A binder to this site on the GPW/gp25 family protein from Piscirickettsiaceae had to cover two kinds of chemistry at once. A helical face mixed valine, methionine and tyrosine side chains with charged arginine, lysine and glutamate, and beside it ran a strand with exposed backbone groups. The problem was to bury the nonpolar surface without stranding the polar groups around it.

Target sequence: MNRTTGKVLSGIDHLRQRIADVLTTPMGTRVMRRDYGSRVFELIDNPMNERFKVEITMAVYEAFKSPVNGLYDLTLISVSVTANTSGQSFIDIEGKYVPTGEMLKLEQIAL

Starting nanobody (VHH) sequence: EVQLVESGGGLVQAGGSLRLFCAASGFTLSDYYVAWLRQAPGKRREWVALITDDGFKTYADSVKDRFTISRDNAKNTVSLQMNSLKPEDTAIYFCARFNSGDPPLWGQGTQVTVSS

Here is the predicted structure of the unmutated complex.
């Protein structure tokens, strides 16, 4: 269920929201799930753009590997990091949706 | 001494191929993520490809399907196979190692020039 609208999300829309929730949740912030989330927030203020993209990609990959994040219904194939002109960062993800075998492109996931 | 050294650069015609190598000395490369980045004249350095310590690979959109990153842990190297090269691929190519605990280590770069 989408927490902001109350509307039930379809499987792929729900997957997009779950990915965004994991990536925007700093690890150690949930009382009962302290390893849930990612270290992406530790990297957001890094001034080195090329290092920043590599380290964000690392953090995304590590978040997908962690079983507590529950992202097992997408097999990750690629990750890329982009930024808009105001410096807000986004990721584009390609993966195989495990329930159907379908190739998915999840673009412009806001960080 | 701890260092990365790139090799395999050169001049190639558009549509051609090159294979770059990144050799590590003084440390074990298999413990690190390794990235290739490039810098064209007058442009900012841009990320090209990443390989993780356990073999996951991801690429910039501009090189996807043309470039392949690989690691050979027995030789302590990472390579970048570059196919279907375009003049826009002309740049100095750098490899770098990354992990969560260490500062990045950069190679000095190897020149790739793609002529039309």
């Amino acid at each position: 269920m989408n927490r902001t609208t109350g509307k039930v999300l379809s499987g792929i829309d729900h997957l997009r929201q779950r990915i965004a929730d994991v990536l925007t949740t700093p690890m150690g912030t949930r009382v009962m799930r302290r390893d849930y989330g990612s270290r992406v927030f530790e990297l957001i203020d890094n001034p080195m753009n090329e290092r920043f993209k590599v380290e964000i990609t690392m953090a995304v990959y590590e978040a997908f590997k962690s079983p507590v994040n529950g992202l097992y219904d997408l097999t990750l194939i690629s990750v890329s990091v982009t930024a808009n002109t105001s410096g807000q960062s986004f990721i584009d993800i390609e993966g195989k949706y495990v329930p159907t075998g379908e190739m998915l492109k999840l673009e412009q996931i806001a960080l | 001494e701890v260092q990365l050294v790139e090799s395999g650069g050169g001049l190639v015609q558009a549509g051609g191929s090159l294979r770059l190598f990144c050799a590590a000395s003084g440390f074990t490369l298999s413990d690190y993520y390794v990235a290739w980045l490039r810098q064209a004249p007058g442009k900012r350095r841009e990320w090209v490809a990443l390989i993780t310590d356990d073999g996951f690979k991801t690429y910039a959109d501009s090189v996807k399907d043309r470039f392949t990153i690989s690691r050979d842990n027995a030789k302590n190297t990472v390579s970048l196979q570059m196919n279907s090269l375009k003049p826009e691929d002309t740049a100095i190519y750098f490899c770098a190692r990354f992990n969560s605990g260490d500062p990045p280590l950069w190679g000095q770069g190897t020149q790739v020039t793609v002529s039309s």

All structures and all effects on binding described here came from a predictive model, and none was measured at the bench. Residues were numbered sequentially along each chain, not by an antibody scheme. Each mutant carried one change to the template, meaning the best design up to that point, and was compared with it.

## Mutant 1: K57→F

Bearing the K57→F substitution in CDR2, the binder was predicted to bind the target less strongly. The original lysine had only grazed target I77, and the mutant could not be placed on the target with confidence. So slight a contact did not explain the loss, though an aromatic ring may have been a poor substitute for a charged side chain at the rim of the interface. The starting design remained the template.

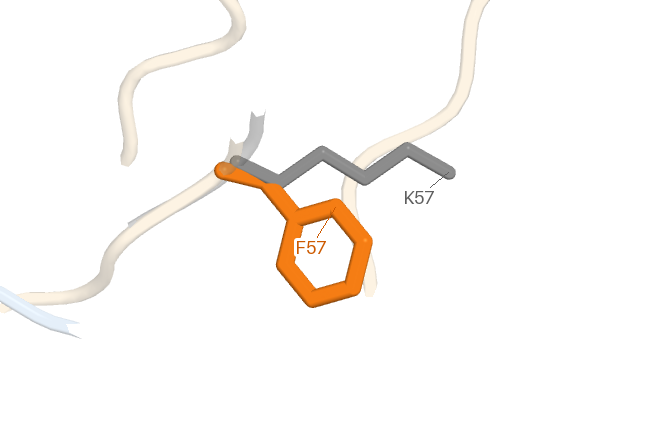
The K57→F change, with the old side chain in gray and the new one in orange; target residues are blue in the close-ups, but none lay near enough to be drawn here. Each close-up shows one of several predicted models, with close polar atoms joined by dashes; the text goes by what most predictions agree on, which may be fewer bonds.

## Mutant 2: T58→N

When T58→N was introduced in CDR2, the computed verdict was an improvement in binding. The threonine had rested against target S78 and formed a hydrogen bond to the backbone of V79. Asparagine kept that bond and packed against target T57 and V79 instead. Its amide reaches farther than a threonine hydroxyl, which may have let it meet the strand while settling against the neighboring helix. This mutant became the template.

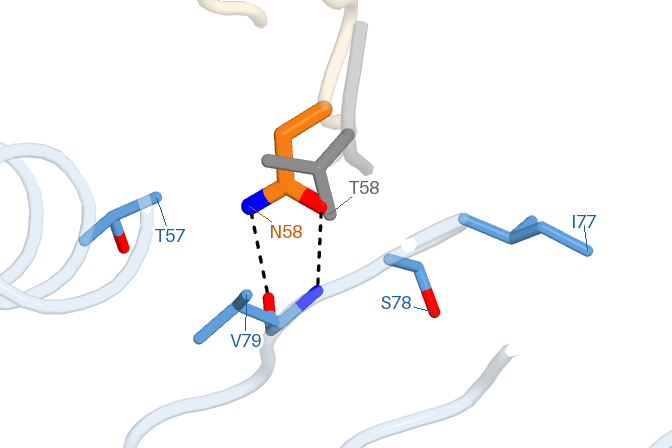
The T58→N change, shown with target T57, I77, S78 and V79.

## Mutant 3: L50→E

Predicted binding after L50→E was far worse than that of the template. The CDR2 leucine had packed against target T57, and glutamate touched both T57 and V54. Elsewhere, binder N58 gained a hydrogen bond to target T57, while binder F98 lost contact with target E55. The new contacts probably came at the price of burying a carboxylate against a largely nonpolar patch with no compensating charge. Leucine was retained.

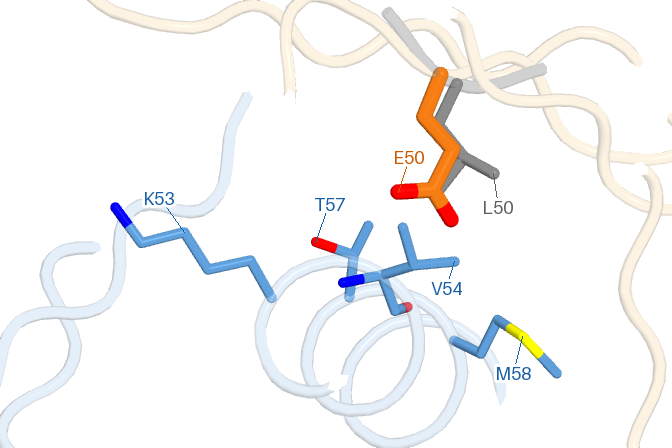
The L50→E change, shown with target K53, V54, T57 and M58.

## Mutant 4: F98→L

With F98→L in CDR3, the binder was expected to bind much less strongly. The phenylalanine ring had spanned target R51, V54, E55 and M58, whereas leucine reached only M58. Binder A35 also lost its contact with target V54, although framework E46 picked up one with target E50. Leucine was still hydrophobic, so the likely deficit was the breadth of the ring, which had covered more than a turn of helix. The change was dropped.

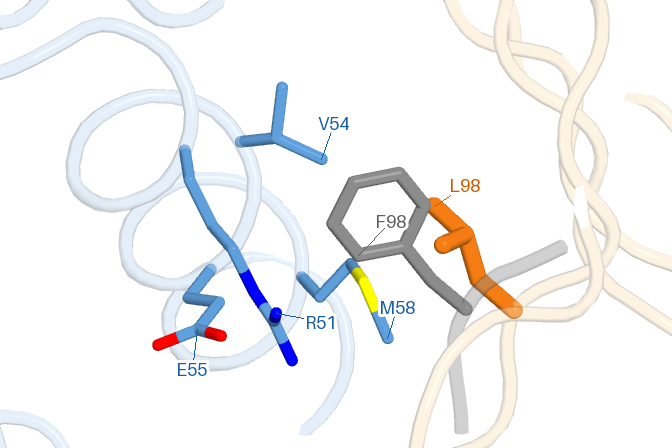
The F98→L change, shown with target R51, V54, E55 and M58.

## Mutant 5: L50→A

Introducing L50→A gave a prediction of severely impaired binding. Where leucine had reached target T57, the alanine mutant yielded no reliable bound arrangement from which to read contacts. Alanine brought no charge, so the simplest inference was that a methyl group was too short to fill the space against the helix. The template stayed as it was.

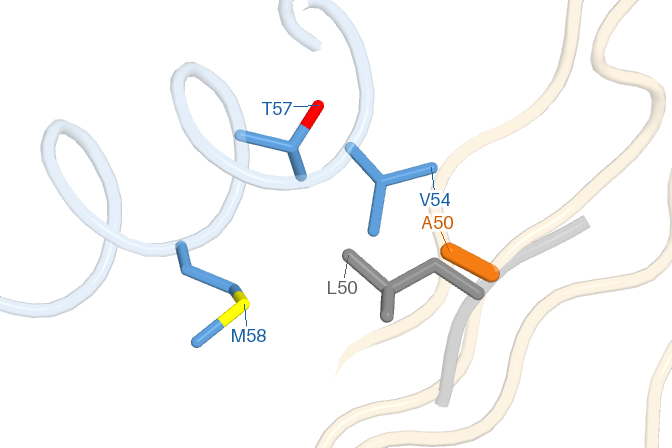
The L50→A change, shown with target V54, T57 and M58.

## Mutant 6: A35→W

Modelled binding after A35→W fell far below that of the template. This alanine, at the end of CDR1, had sat directly against target V54, and with tryptophan the model found no convincing complex. A methyl group already in contact implied little spare room, and an indole probably crowded either the target helix or the binder's own neighboring side chains. Alanine was kept.

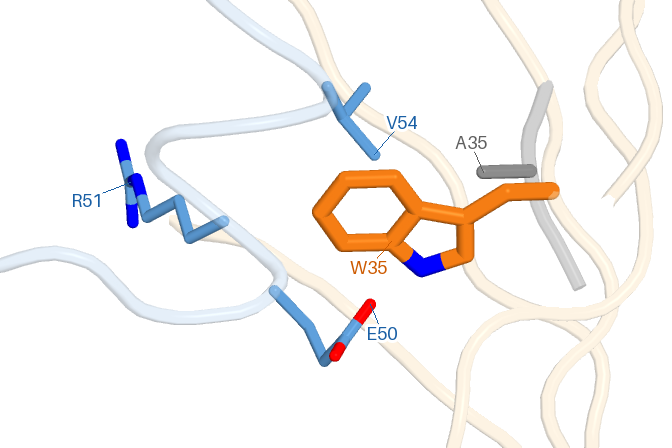
The A35→W change, shown with target E50, R51 and V54.

## Mutant 7: F98→Q

Carrying F98→Q, the binder was predicted to hold the target far more weakly. The ring's packing on target R51, V54, E55 and M58 gave way to an uncertain placement of the whole binder. Glutamine could in principle have formed hydrogen bonds to the arginine or glutamate, but it offered little nonpolar surface to the valine and methionine. Together with the leucine mutant, this suggested a need for a broad, flat hydrophobic group. Phenylalanine stayed.

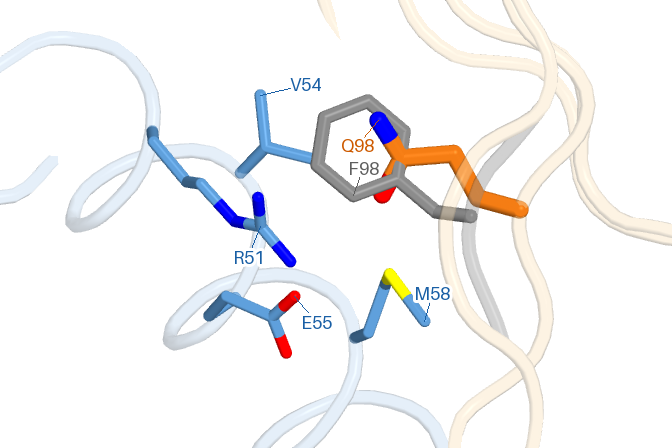
The F98→Q change, shown with target R51, V54, E55 and M58.

## Mutant 8: N58→V

Once N58→V was introduced, the model's verdict was impaired binding. Valine still packed against target T57, but it lost both the packing on V79 and the hydrogen bond to that residue's backbone. Threonine and asparagine had each made this bond, which a hydrocarbon side chain cannot do. The position therefore seemed to call for a polar group able to pair with the strand, and asparagine was carried forward.

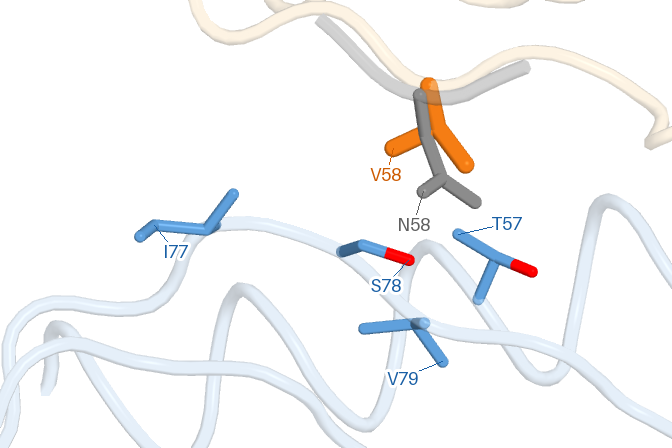
The N58→V change, shown with target T57, I77, S78 and V79.

## Mutant 9: L50→G

After L50→G, computed binding was much poorer than the template's. The side chain that had packed on target T57 was removed entirely, and no dependable complex emerged. Glycine may have both left a cavity and loosened the start of CDR2. Taken with the alanine and glutamate mutants, this pointed to a need for both bulk and nonpolar character at binder position 50. Leucine again remained.

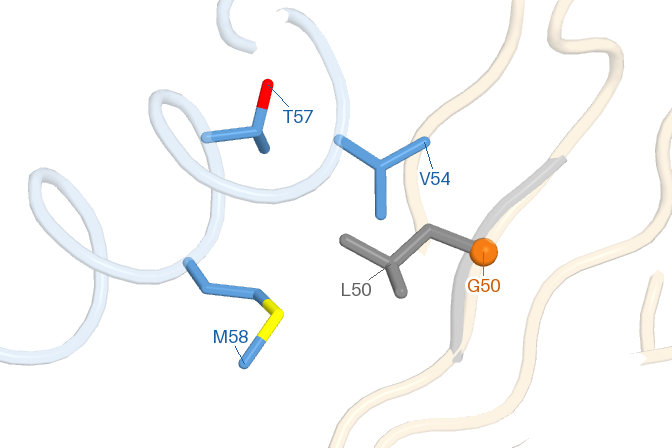
The L50→G change, laid onto the earlier design's pose and shown with target V54, T57 and M58.

## Mutant 10: D54→I

Bearing D54→I in CDR2, the binder was expected to bind the target far less strongly. The aspartate had packed against target Y61, formed a hydrogen bond to it and made a salt bridge with target K65. The isoleucine mutant could not be positioned reliably. Isoleucine can make neither polar interaction, and its branched side chain may also have fitted the loop poorly. The change was discarded.

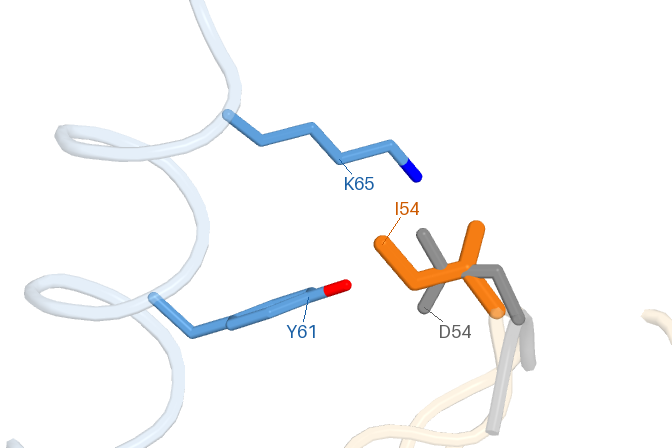
The D54→I change, laid onto the earlier design's pose and shown with target Y61 and K65.

## Mutant 11: P104→L

When P104→L was made in CDR3, the predicted result was weaker binding. Proline and leucine both packed against target R51, so the contacts did not account for the difference. One possibility was that the proline ring restrained the backbone and helped hold CDR3 in shape, which leucine could not do. Proline was retained.

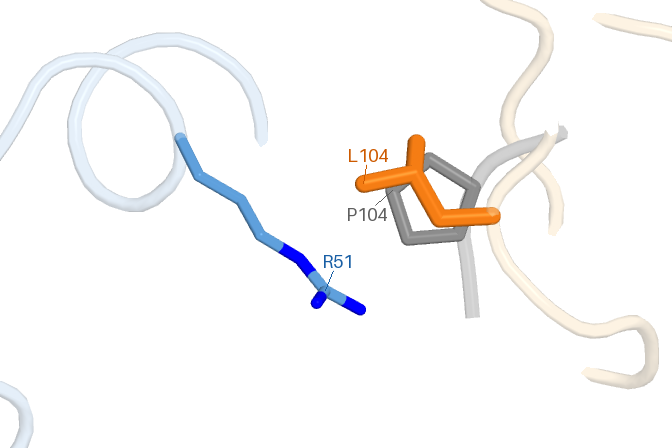
The P104→L change, shown with target R51.

## Mutant 12: D54→G

Binding after D54→G was predicted to be far worse than that of the template. Glycine only brushed target Y61, and both the hydrogen bond to it and the salt bridge to K65 disappeared. Binder F56 gained packing on target S78 and binder N58 a hydrogen bond to target T57, while binder F98 lost contact with target E55. Because both a bulky and a minimal replacement had fared badly, the missing carboxylate was the most economical explanation. Aspartate stayed in place.

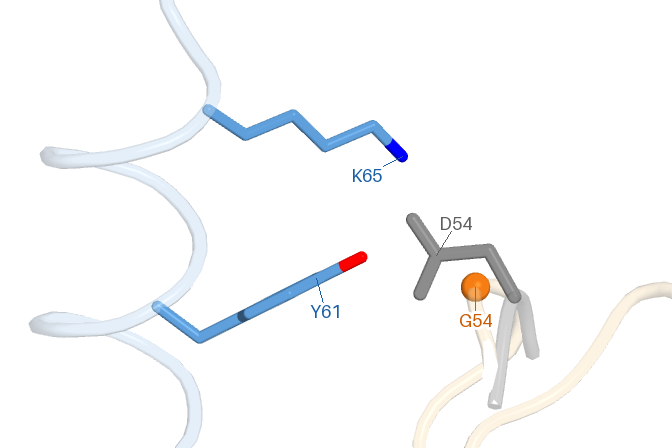
The D54→G change, shown with target Y61 and K65.

## Mutant 13: T52→L

With T52→L in CDR2, the binder was computed to bind much more weakly. Threonine had packed against target Y61, and the leucine mutant gave no trustworthy bound structure. Binder Y33, D54 and F56 also surrounded that tyrosine, so a longer side chain may have had nowhere to go. Loss of a hydroxyl that supported the loop was another possibility, and this mutant could not separate the two. The template was unchanged.

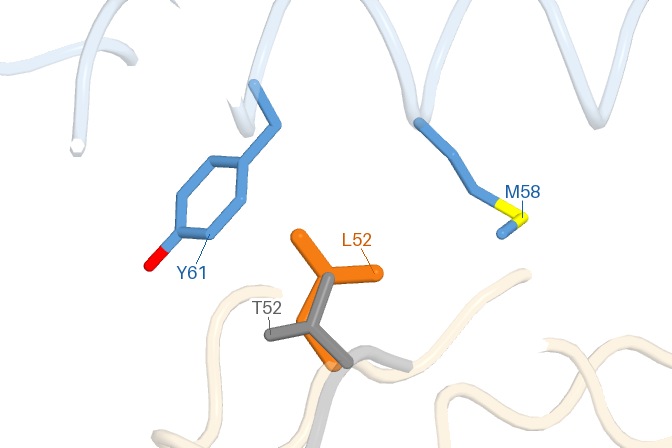
The T52→L change, shown with target M58 and Y61.

## Mutant 14: S100→D

Introducing S100→D in CDR3 brought a modelled decline in binding. Serine had made only glancing contact with target R39 and M58, whereas aspartate formed a salt bridge with R39. The contacts alone did not explain the decline. An exposed salt bridge often gains little over hydration, and the added charge may have been unwelcome near the acidic residues of the target helix. Serine was kept.

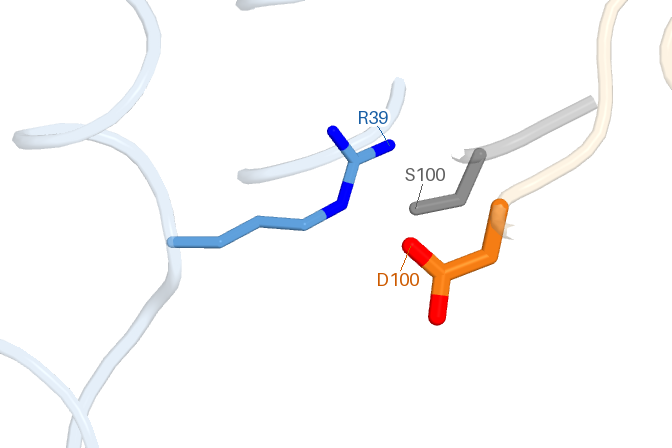
The S100→D change, shown with target R39.

## Mutant 15: F56→W

Expected binding after F56→W was better than that of the template. The CDR2 phenylalanine had packed against target Y61, L76 and I77. Tryptophan kept these contacts, extended to target T57, S78 and V79, and added a hydrogen bond to the backbone of L76. The indole appeared to suit the junction of helix and strand, offering a larger ring to cover both and an NH to pair with a backbone carbonyl. This mutant became the template, now carrying N58 and W56.

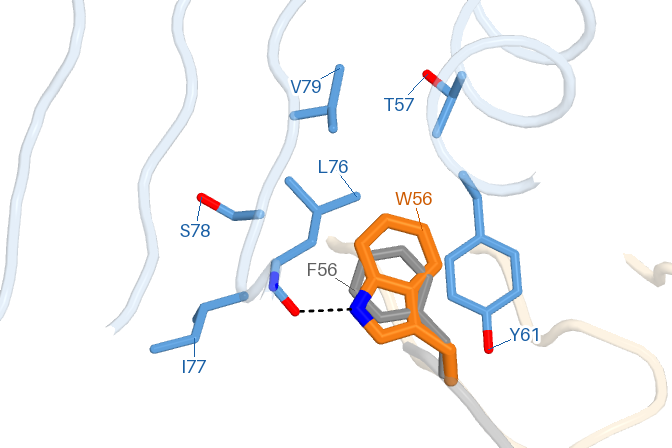
The F56→W change, shown with target T57, Y61, L76, I77, S78 and V79.

## Mutant 16: S100→T

Carrying S100→T, the binder was predicted to bind with essentially unchanged strength. Serine's marginal contacts with target R39 and M58 were replaced by packing and a hydrogen bond to R39, and framework K64 gained a salt bridge with target E94. As with aspartate, engaging R39 brought no computed benefit, perhaps because water served that arginine about as well. The change was not carried forward.

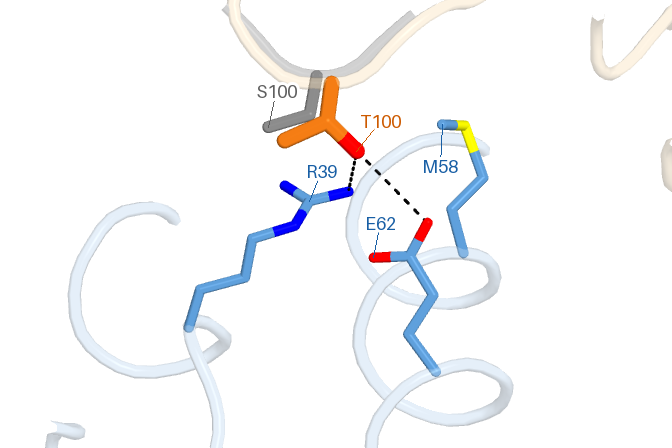
The S100→T change, shown with target R39, M58 and E62.

## Mutant 17: W56→L

When W56→L was introduced, the predicted verdict was a large loss of binding. Tryptophan had bridged target T57 and Y61 on the helix and L76 through V79 on the strand, while the leucine mutant had no well-determined position on the target. Leucine lacked both the flat surface and the hydrogen bond donor. Since phenylalanine had supported a complex without that donor, the aromatic surface seemed the more basic requirement. Tryptophan was retained.

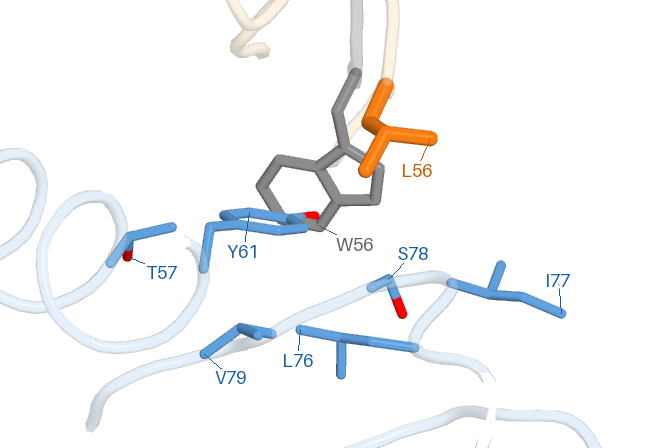
The W56→L change, shown with target T57, Y61, L76, I77, S78 and V79.

## The final design

The best design overall was mutant 15, which differed from the start by T58→N and F56→W, both in CDR2. Its predicted binding was far better than that of the starting nanobody, although the modelled interface was only moderately confident.

Final sequence: EVQLVESGGGLVQAGGSLRLFCAASGFTLSDYYVAWLRQAPGKRREWVALITDDGWKNYADSVKDRFTISRDNAKNTVSLQMNSLKPEDTAIYFCARFNSGDPPLWGQGTQVTVSS

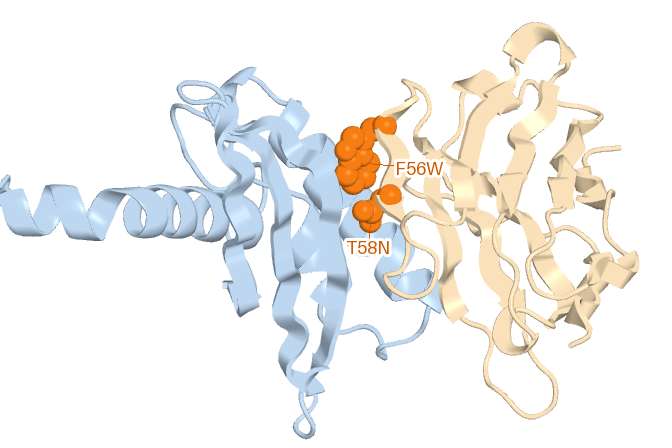
The whole final complex, with the target in pale blue, the binder in pale orange and the side chains that differ from the start as orange spheres.

## What the predictions favored at this site

On the helical face, the predictions favored closely fitted side chains: a broad aromatic at binder position 98 over target V54 and M58, leucine at 50 against target T57, and a small residue at 35 against target V54. Around target Y61, they favored compact threonine at binder position 52 and aspartate at 54, which also paired with target K65. Binder Y33, E46 and W47 contacted the helix in the final model too, but were never varied.

Both predicted gains came where the helix met the strand. There the model preferred tryptophan at binder position 56 and asparagine at 58, each combining packing across the two elements with a hydrogen bond to the strand backbone.

The predictions argued against shrinking or charging binder L50, replacing the rings at 56 or 98 with nonaromatic side chains, adding bulk at 35 or 52, and removing the hydrogen-bonding groups at 54 or 58. They also favored leaving binder K57 and P104 alone, and gave no reward for reaching from position 100 toward target R39.